# A minibinder on the face of a bacterial ester cyclase

The starting design is a 92-residue minibinder that lays its second and third helices across the strands of a bacterial ester cyclase.

Target: MATMTDTAARTAHLLALMRKGDDAFNVRDFAAVDTVHHPQMVAHITGNAQPIYGSVKHGEAMQQMLRIFPDMHVQTPYPVQLGSGDWITVVSRATGTFTGEMVLPNGKVIAPTGKKFDVDLGQTTKWDGDRLIIISAFWDAALQAKQLGLG

Starting binder: SSFSFSSFSSSQFRAALRAFERLAERPDSAALSEADAKGLRLFVRHLRVMERRSGNGEGGKQARAFFKIFLEHFFENNPELKREFLEELRRS

Folding the sequences together gives this model.
């Protein structure tokens, strides 16, 4: 039976790694982001019918998002932090300004509106050792679209 | 056992949030540290805001999906806490 000290230590360690990754993302240090990602990671993103498989494809998706929202920011430290075993759950805020062109799946290009989004961001992460292997991200995409002048 | 993670209505969601709130307020929980209780209270508050703001819209659906994933994994290594949660759920 694991003690509360052992479980708490694992949670604190994983929270520090997760924060390192998001802090690195916030300053666009993708080499540092890669140090906490598993090459075979799977990302489940709000609105995507299919997961993103692998850290390379996940990185490409992040780059696409940053072309649309170059100032995208994920709030750290996380106001809500919970852990259980190798799983971490956090709630924070995500913000960004629509200043780059958005290319839709059908090829349509939406011109930037210059408007900002500010939404709650829920994340659950599973860790394999010190590397993130599963991430699920949750936010109100309809609210985000409305904030950006798209809905 | 009346609770199903695979089917998660607005009423089941709200009942589960109330159960977690009661769990976080339990003075005698051996399985829940004060740090975890604080985290759970904040988590419940944020989920309620997301659901209230959107109801059956996108924000509410995301709050319920997020909570479902959390529940599926939170109890994996916390069987005592799961038991306490189910006790609180039955009192709703």
């Amino acid at each position: 039976m694991a003690t509360m000290t052992d479980t708490a230590a694992r949670t604190a360690h994983l929270l520090a790694l997760m924060r390192k990754g998001d802090d690195a993302f916030n300053v666009r240090d993708f080499a540092a982001v890669d140090t906490v990602h598993h090459p075979q990671m799977v990302a489940h993103i709000t609105g995507n019918a299919q997961p993103i498989y692998g850290s390379v494809k996940h990185g490409e998706a992040m780059q696409q998002m940053l072309r649309i929202f170059p100032d995208m920011h994920v709030q750290t430290p996380y106001p809500v932090q919970l852990g259980s075993g190798d799983w971490i759950t956090v709630v924070s805020r995500a913000t960004g300004t629509f200043t780059g062109e958005m290319v839709l799946p059908n090829g349509k290009v939406i011109a930037p509106t210059g408007k900002k989004f500010d939404v709650d961001l829920g994340q659950t992460t599973k860790w394999d050792g010190d590397r993130l292997i599963i991430i699920s991200a949750f936010w109100d995409a309809a609210l985000q679209a409305k904030q950006l002048g798209l809905g | 056992s009346s609770f199903s993670f695979s089917s998660f209505s607005s009423s089941q969601f709200r009942a589960a949030l109330r159960a977690f709130e009661r769990l976080a307020e339990r003075p005698d929980s051996a399985a829940l540290s004060e740090a975890d209780a604080k985290g759970l209270r904040l988590f419940v508050r944020h989920l309620r805001v997301m659901e209230r703001r959107s109801g059956n819209g996108e924000g509410g659906k995301q709050a319920r999906a997020f909570f479902k994933i959390f529940l599926e994994h939170f109890f994996e290594n916390n069987p005592e806490l799961k038991r306490e949660f189910l006790e609180e759920l039955r009192r709703s």

The binder's F43, F66 and F70 cover a largely nonpolar patch formed by the target's V80, L82, T89 and V91. To one side, the binder's G59 and Q62 hydrogen-bond to target loops. To the other, its H73 and F74 meet the target's W87 and S84.

All structures and binding changes here come from computation, and none from measurement. Each variant is compared with the reference, the best design up to that point.

## Helix 3 and the target's strands

Q: The binder's F67, in helix 3, has no steady contact with the target. Does F67L strengthen the predicted hold?

A: Yes, it strengthens predicted binding, and this variant becomes the reference. L67 makes no steady contact either, but the binder's L42 now touches the target's V80. The smaller side chain may let the helices settle differently, an indirect effect.

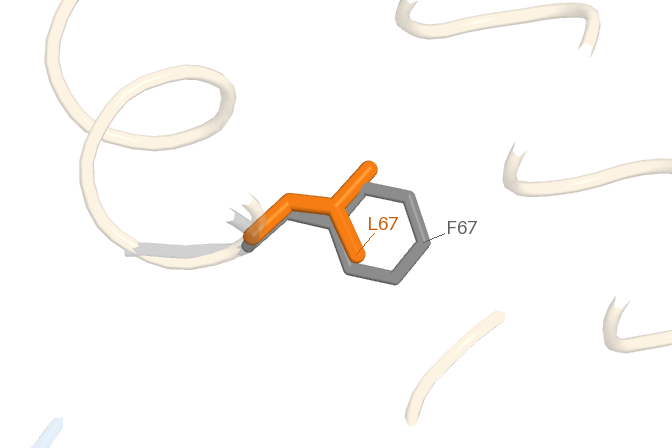
F67L, with no target residue near enough to draw; close-ups show old side chains in gray, new ones in orange and target residues in blue. Only one of the repeated predictions is pictured each time, with dashes for its possible hydrogen bonds; the text counts only contacts that most of the models share.

Q: The binder's F74, at the end of helix 3, hydrogen-bonds through its backbone to the target's S84. Is predicted binding stronger or weaker with F74Y?

A: Neither; about equal, so the reference stays. Y74 keeps the bond and rests against S84, while the binder's Q62 picks up the target's F138. A backbone bond needs no particular side chain, which may explain the tolerance.

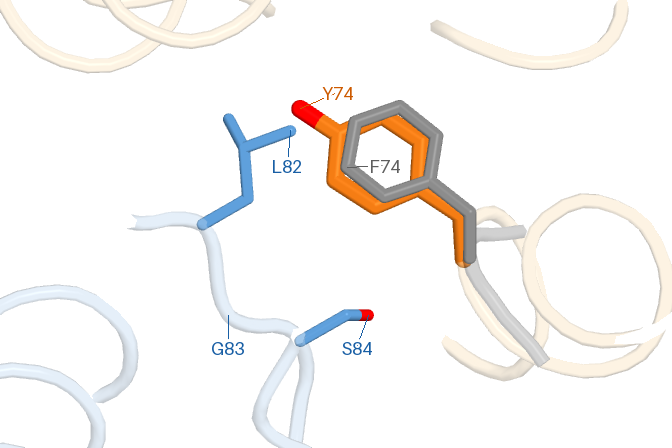
F74Y beside the target's L82, G83 and S84.

## The rims of the interface

Q: The binder's K38, in helix 2, has no steady target contact. Its Q62, in helix 3, hydrogen-bonds to the target's T46 and touches W139. Do K38E and Q62L together push predicted affinity up or down?

A: Down, and by a lot. E38 also stays clear of the target. L62 lies against the target's F138 and W139 but loses T46, and the binder's E58 and A65 lose contacts too. Leucine cannot replace the amide's hydrogen bond, a plausible cause, though the charge reversal could contribute.

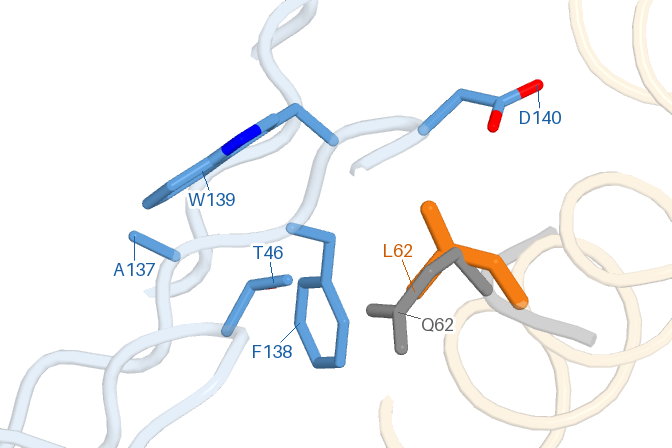
Q62L among the target's T46, A137, F138, W139 and D140.

Q: The binder's G39, in helix 2, only grazes the target's V80, Q81 and L82, and its loop residue N56 has no steady contact. Is modelled binding worse or better with G39Q and N56S?

A: Better, and both mutations join F67L in the reference. Q39 hydrogen-bonds to the backbone of the target's Q81 and lies along Q81 and L82, while S56 just brushes D140 and A142. Glutamine seems to fill a gap and find a polar partner, although the gain belongs to the pair.

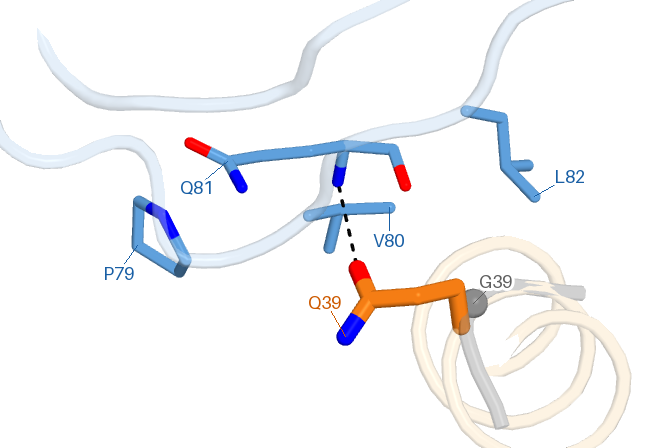
G39Q next to the target's P79, V80, Q81 and L82.

Q: The binder's R53, in helix 2, forms a salt bridge with the target's D120 while sitting near the like-charged R93. The binder's S54, in the following loop, lightly touches D140. Would swapping in R53W and S54F be a predicted upgrade?

A: No, a severe downgrade. The variant cannot be placed reliably on the target, so its contacts are unknown. Trading a salt bridge for two bulky rings probably suits this charged rim poorly.

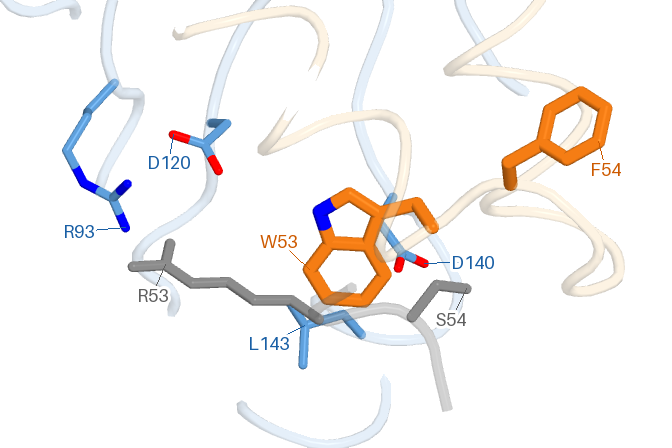
R53W and S54F, laid onto the earlier design's pose, near the target's R93, D120, D140 and L143.

## Along helix 3

Q: In helix 3, the binder's G59 makes a backbone hydrogen bond to the target's D140, and its H73 rests on W87. What consequence do G59S and H73A have?

A: Predicted binding becomes weaker. A73 still touches W87. S59 touches D140 without the backbone bond, and the binder's E58 loses the target's D140 and A142. New contacts from the binder's F3, F74 and E76 apparently fail to compensate, but this variant cannot separate the two mutations.

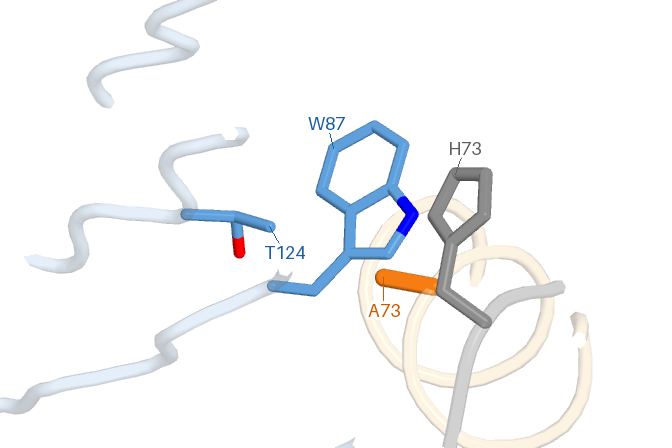
H73A beside the target's W87 and T124.

Q: The binder's Q62 reaches the target's T46 and W139. Does shortening it with Q62N strengthen the predicted hold?

A: No, predicted binding gets weaker. N62 hydrogen-bonds to the backbone of W139 but loses T46, and the binder's E58 slips off D140. Leucine also lost T46, so this position seems to need both glutamine's length and its polar tip.

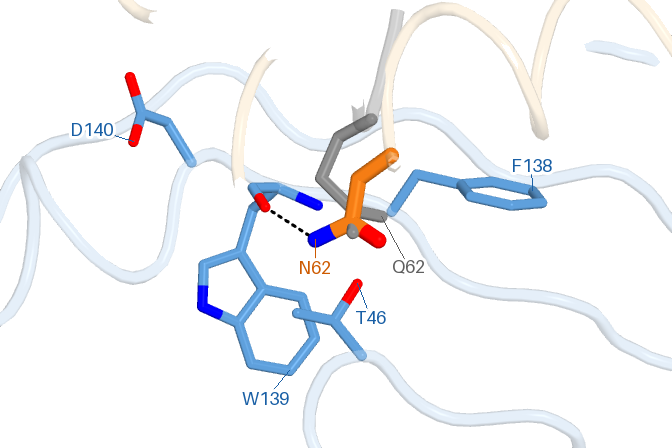
Q62N with the target's T46, F138, W139 and D140.

Q: Neither the binder's F20, in helix 1, nor its A63, in helix 3, steadily touches the target. Is predicted binding stronger or weaker with F20L and A63Y?

A: Neither; about equal, and the reference stays. L20 remains off the interface. Y63 nestles against the target's D120, W139 and D140, hydrogen-bonding to both aspartates' backbones, and the binder's S54 also bonds to D140. But the binder's G59 loses its bond and E58 its contacts, so gains and losses probably cancel.

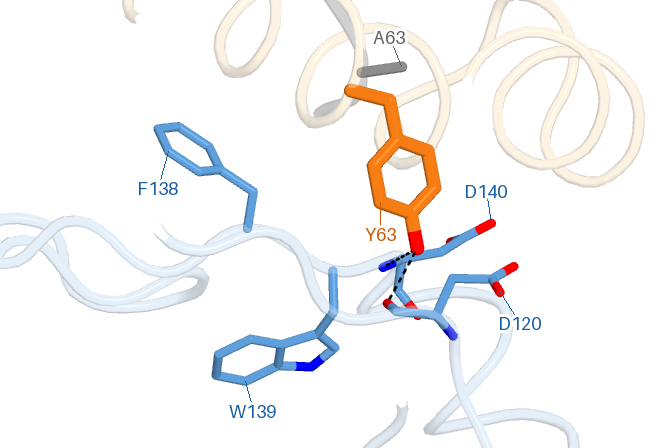
A63Y among the target's D120, F138, W139 and D140.

Q: The binder's A65, in helix 3, touches the target's F138. Does A65Q move predicted affinity up or down?

A: Neither direction, it seems, so it is not kept. Q65 touches the same ring and finds no new partner, suggesting spare room with little to gain.

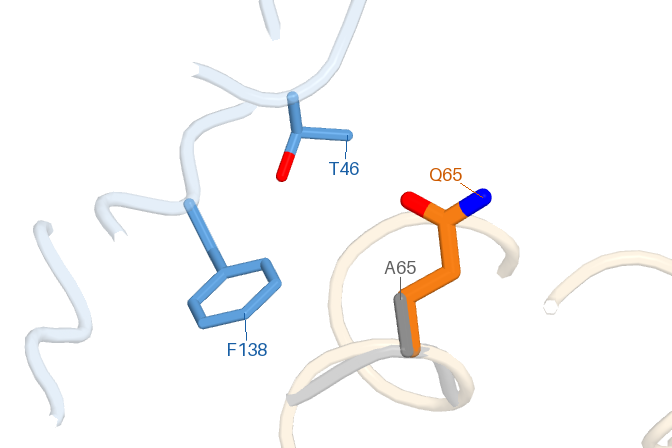
A65Q near the target's T46 and F138.

Q: In helix 3, the binder's A63 has no steady target contact, while I69 leans on the target's T124. Is modelled binding worse or better with A63Y and I69V?

A: Neither; essentially unchanged, so the reference stands. V69 touches the target's T124 and F138, apparently serving as well as isoleucine. Y63 repeats its exchange, making backbone bonds to D120 and D140 while the binder's E58 and G59 lose their links.

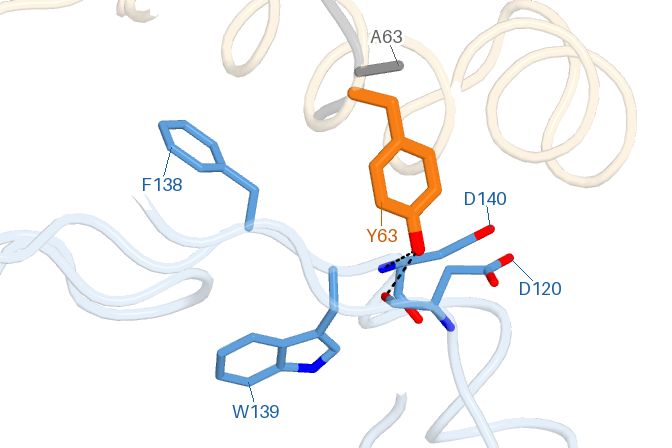
A63Y alongside the target's D120, F138, W139 and D140.

Q: Suppose G59S and A63Y are combined, changing the binder glycine bonded to the target's D140 and the noncontacting alanine a turn away. Is that a predicted upgrade?

A: No, a downgrade. S59 and Y63 both hydrogen-bond to D140, and Y63 to D120, but the binder's E58 again loses its contacts. Since tyrosine was tolerated in other pairings, suspicion falls on serine.

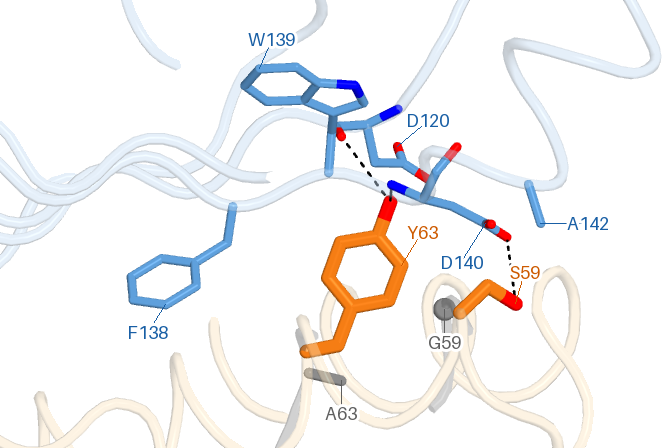
A63Y and G59S with the target's D120, F138, W139, D140 and A142.

Q: The binder's F66, in helix 3, sits among the target's T89, V91, G122, Q123 and F138. The binder's loop residue N78 has no steady contact in the reference. What consequence do F66N and N78S have?

A: Predicted binding becomes far weaker, and no dependable placement emerges. Replacing a central ring with a small polar group likely hollows out the interface, though N78S is not tested separately.

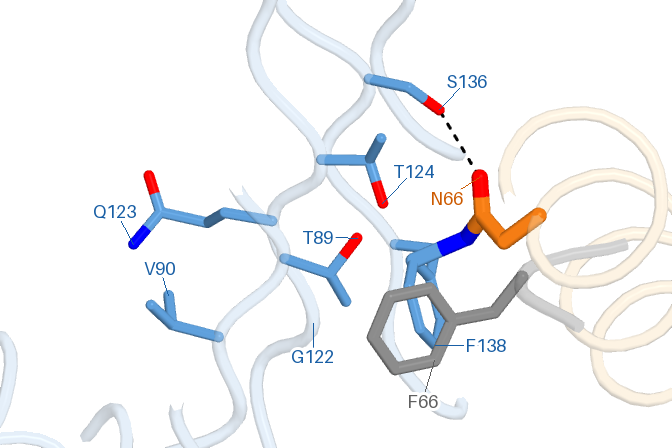
F66N over the target's T89, V90, G122, Q123, T124, S136 and F138.

Q: Does G59S alone, at the binder's backbone bond to the target's D140, strengthen the predicted hold?

A: No, predicted binding gets weaker. S59 touches and hydrogen-bonds to D140, but glycine's backbone bond is gone. Every serine variant here fares worse, which suggests that this close approach has little room for a side chain.

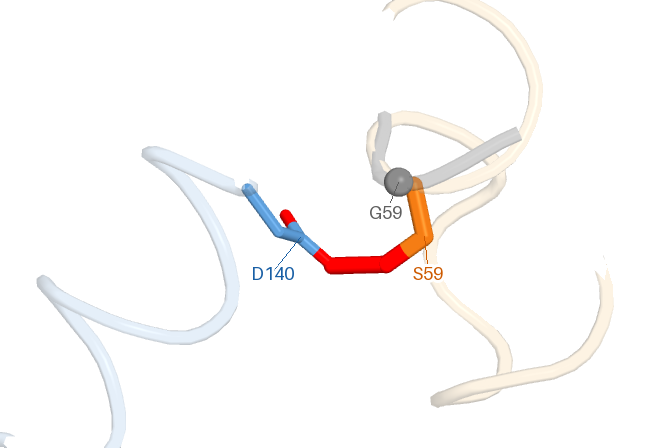
G59S beside the target's D140.

Q: In helix 3, the binder's I69 contacts the target's T124, and its H73 contacts W87. Is predicted binding stronger or weaker with I69V and H73A?

A: Neither; about equal, and the reference stays. V69 touches the target's T124 and F138, A73 keeps W87, and the binder's F74 and E76 gain contacts as F66 loses Q123. This end appears to accept smaller residues, further implicating serine in the earlier G59S and H73A pair.

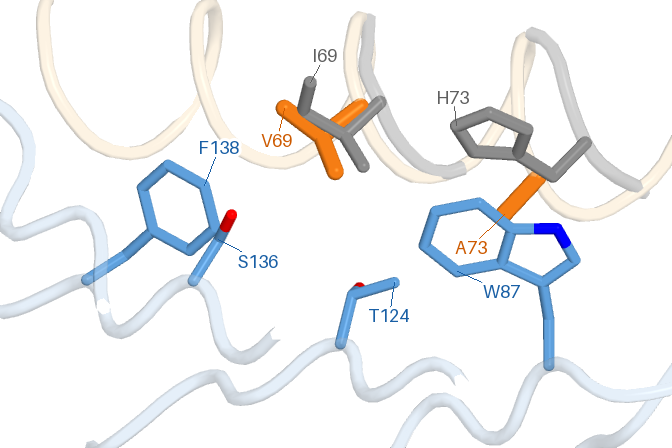
H73A and I69V near the target's W87, T124, S136 and F138.

## Helix 2 and the target's strands

Q: The binder's F43, in helix 2, spans the target's V80, L82, T89 and V91. Does F43M push predicted affinity up or down?

A: Down. M43 keeps V80 and L82 but misses T89 and V91, and the binder's R53 loses its salt bridge to the target's D120. Methionine is nonpolar too, but its slim chain probably cannot cover the patch as a flat ring does.

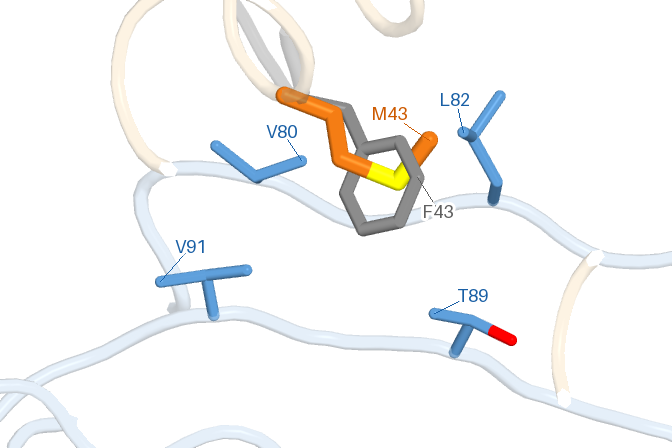
F43M over the target's V80, L82, T89 and V91.

## What this target wants

The best design carries G39Q, N56S and F67L. It is predicted to bind better than the start, with a confidently modelled interface.

Final binder: SSFSFSSFSSSQFRAALRAFERLAERPDSAALSEADAKQLRLFVRHLRVMERRSGSGEGGKQARAFLKIFLEHFFENNPELKREFLEELRRS

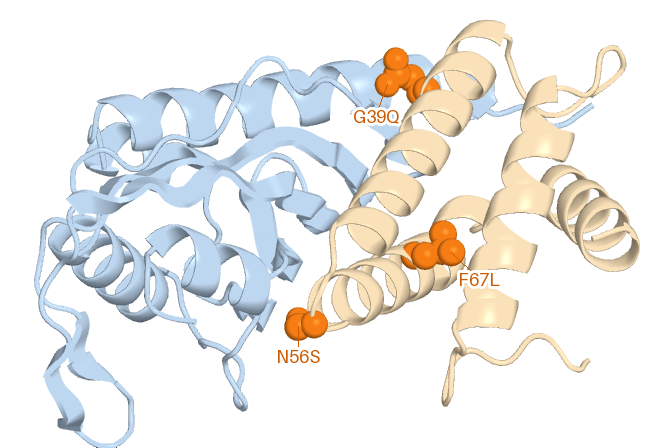
The final complex, with the target in pale blue, the binder in pale orange and side chains that differ from the start as orange spheres.

The predictions favor an aromatic center, with the binder's F43 and F66 covering the target's strands, flanked by the untested F70. Around it, they favor glycine at binder position 59 against the target's D140 and glutamine at 62 reaching T46. The best design also keeps arginine at 53 near the target's D120, pairs glutamine at 39, bonded to the target's Q81, with serine at 56, and has leucine at 67, away from direct contact.

Binder positions 63, 65, 69, 73 and 74 accept the substitutions tried with no predicted gain, so extra contacts alone are a poor guide. The predictions argue against slimming the central rings, putting serine at 59, shortening 62 or making it nonpolar, and placing bulky aromatics together at 53 and 54.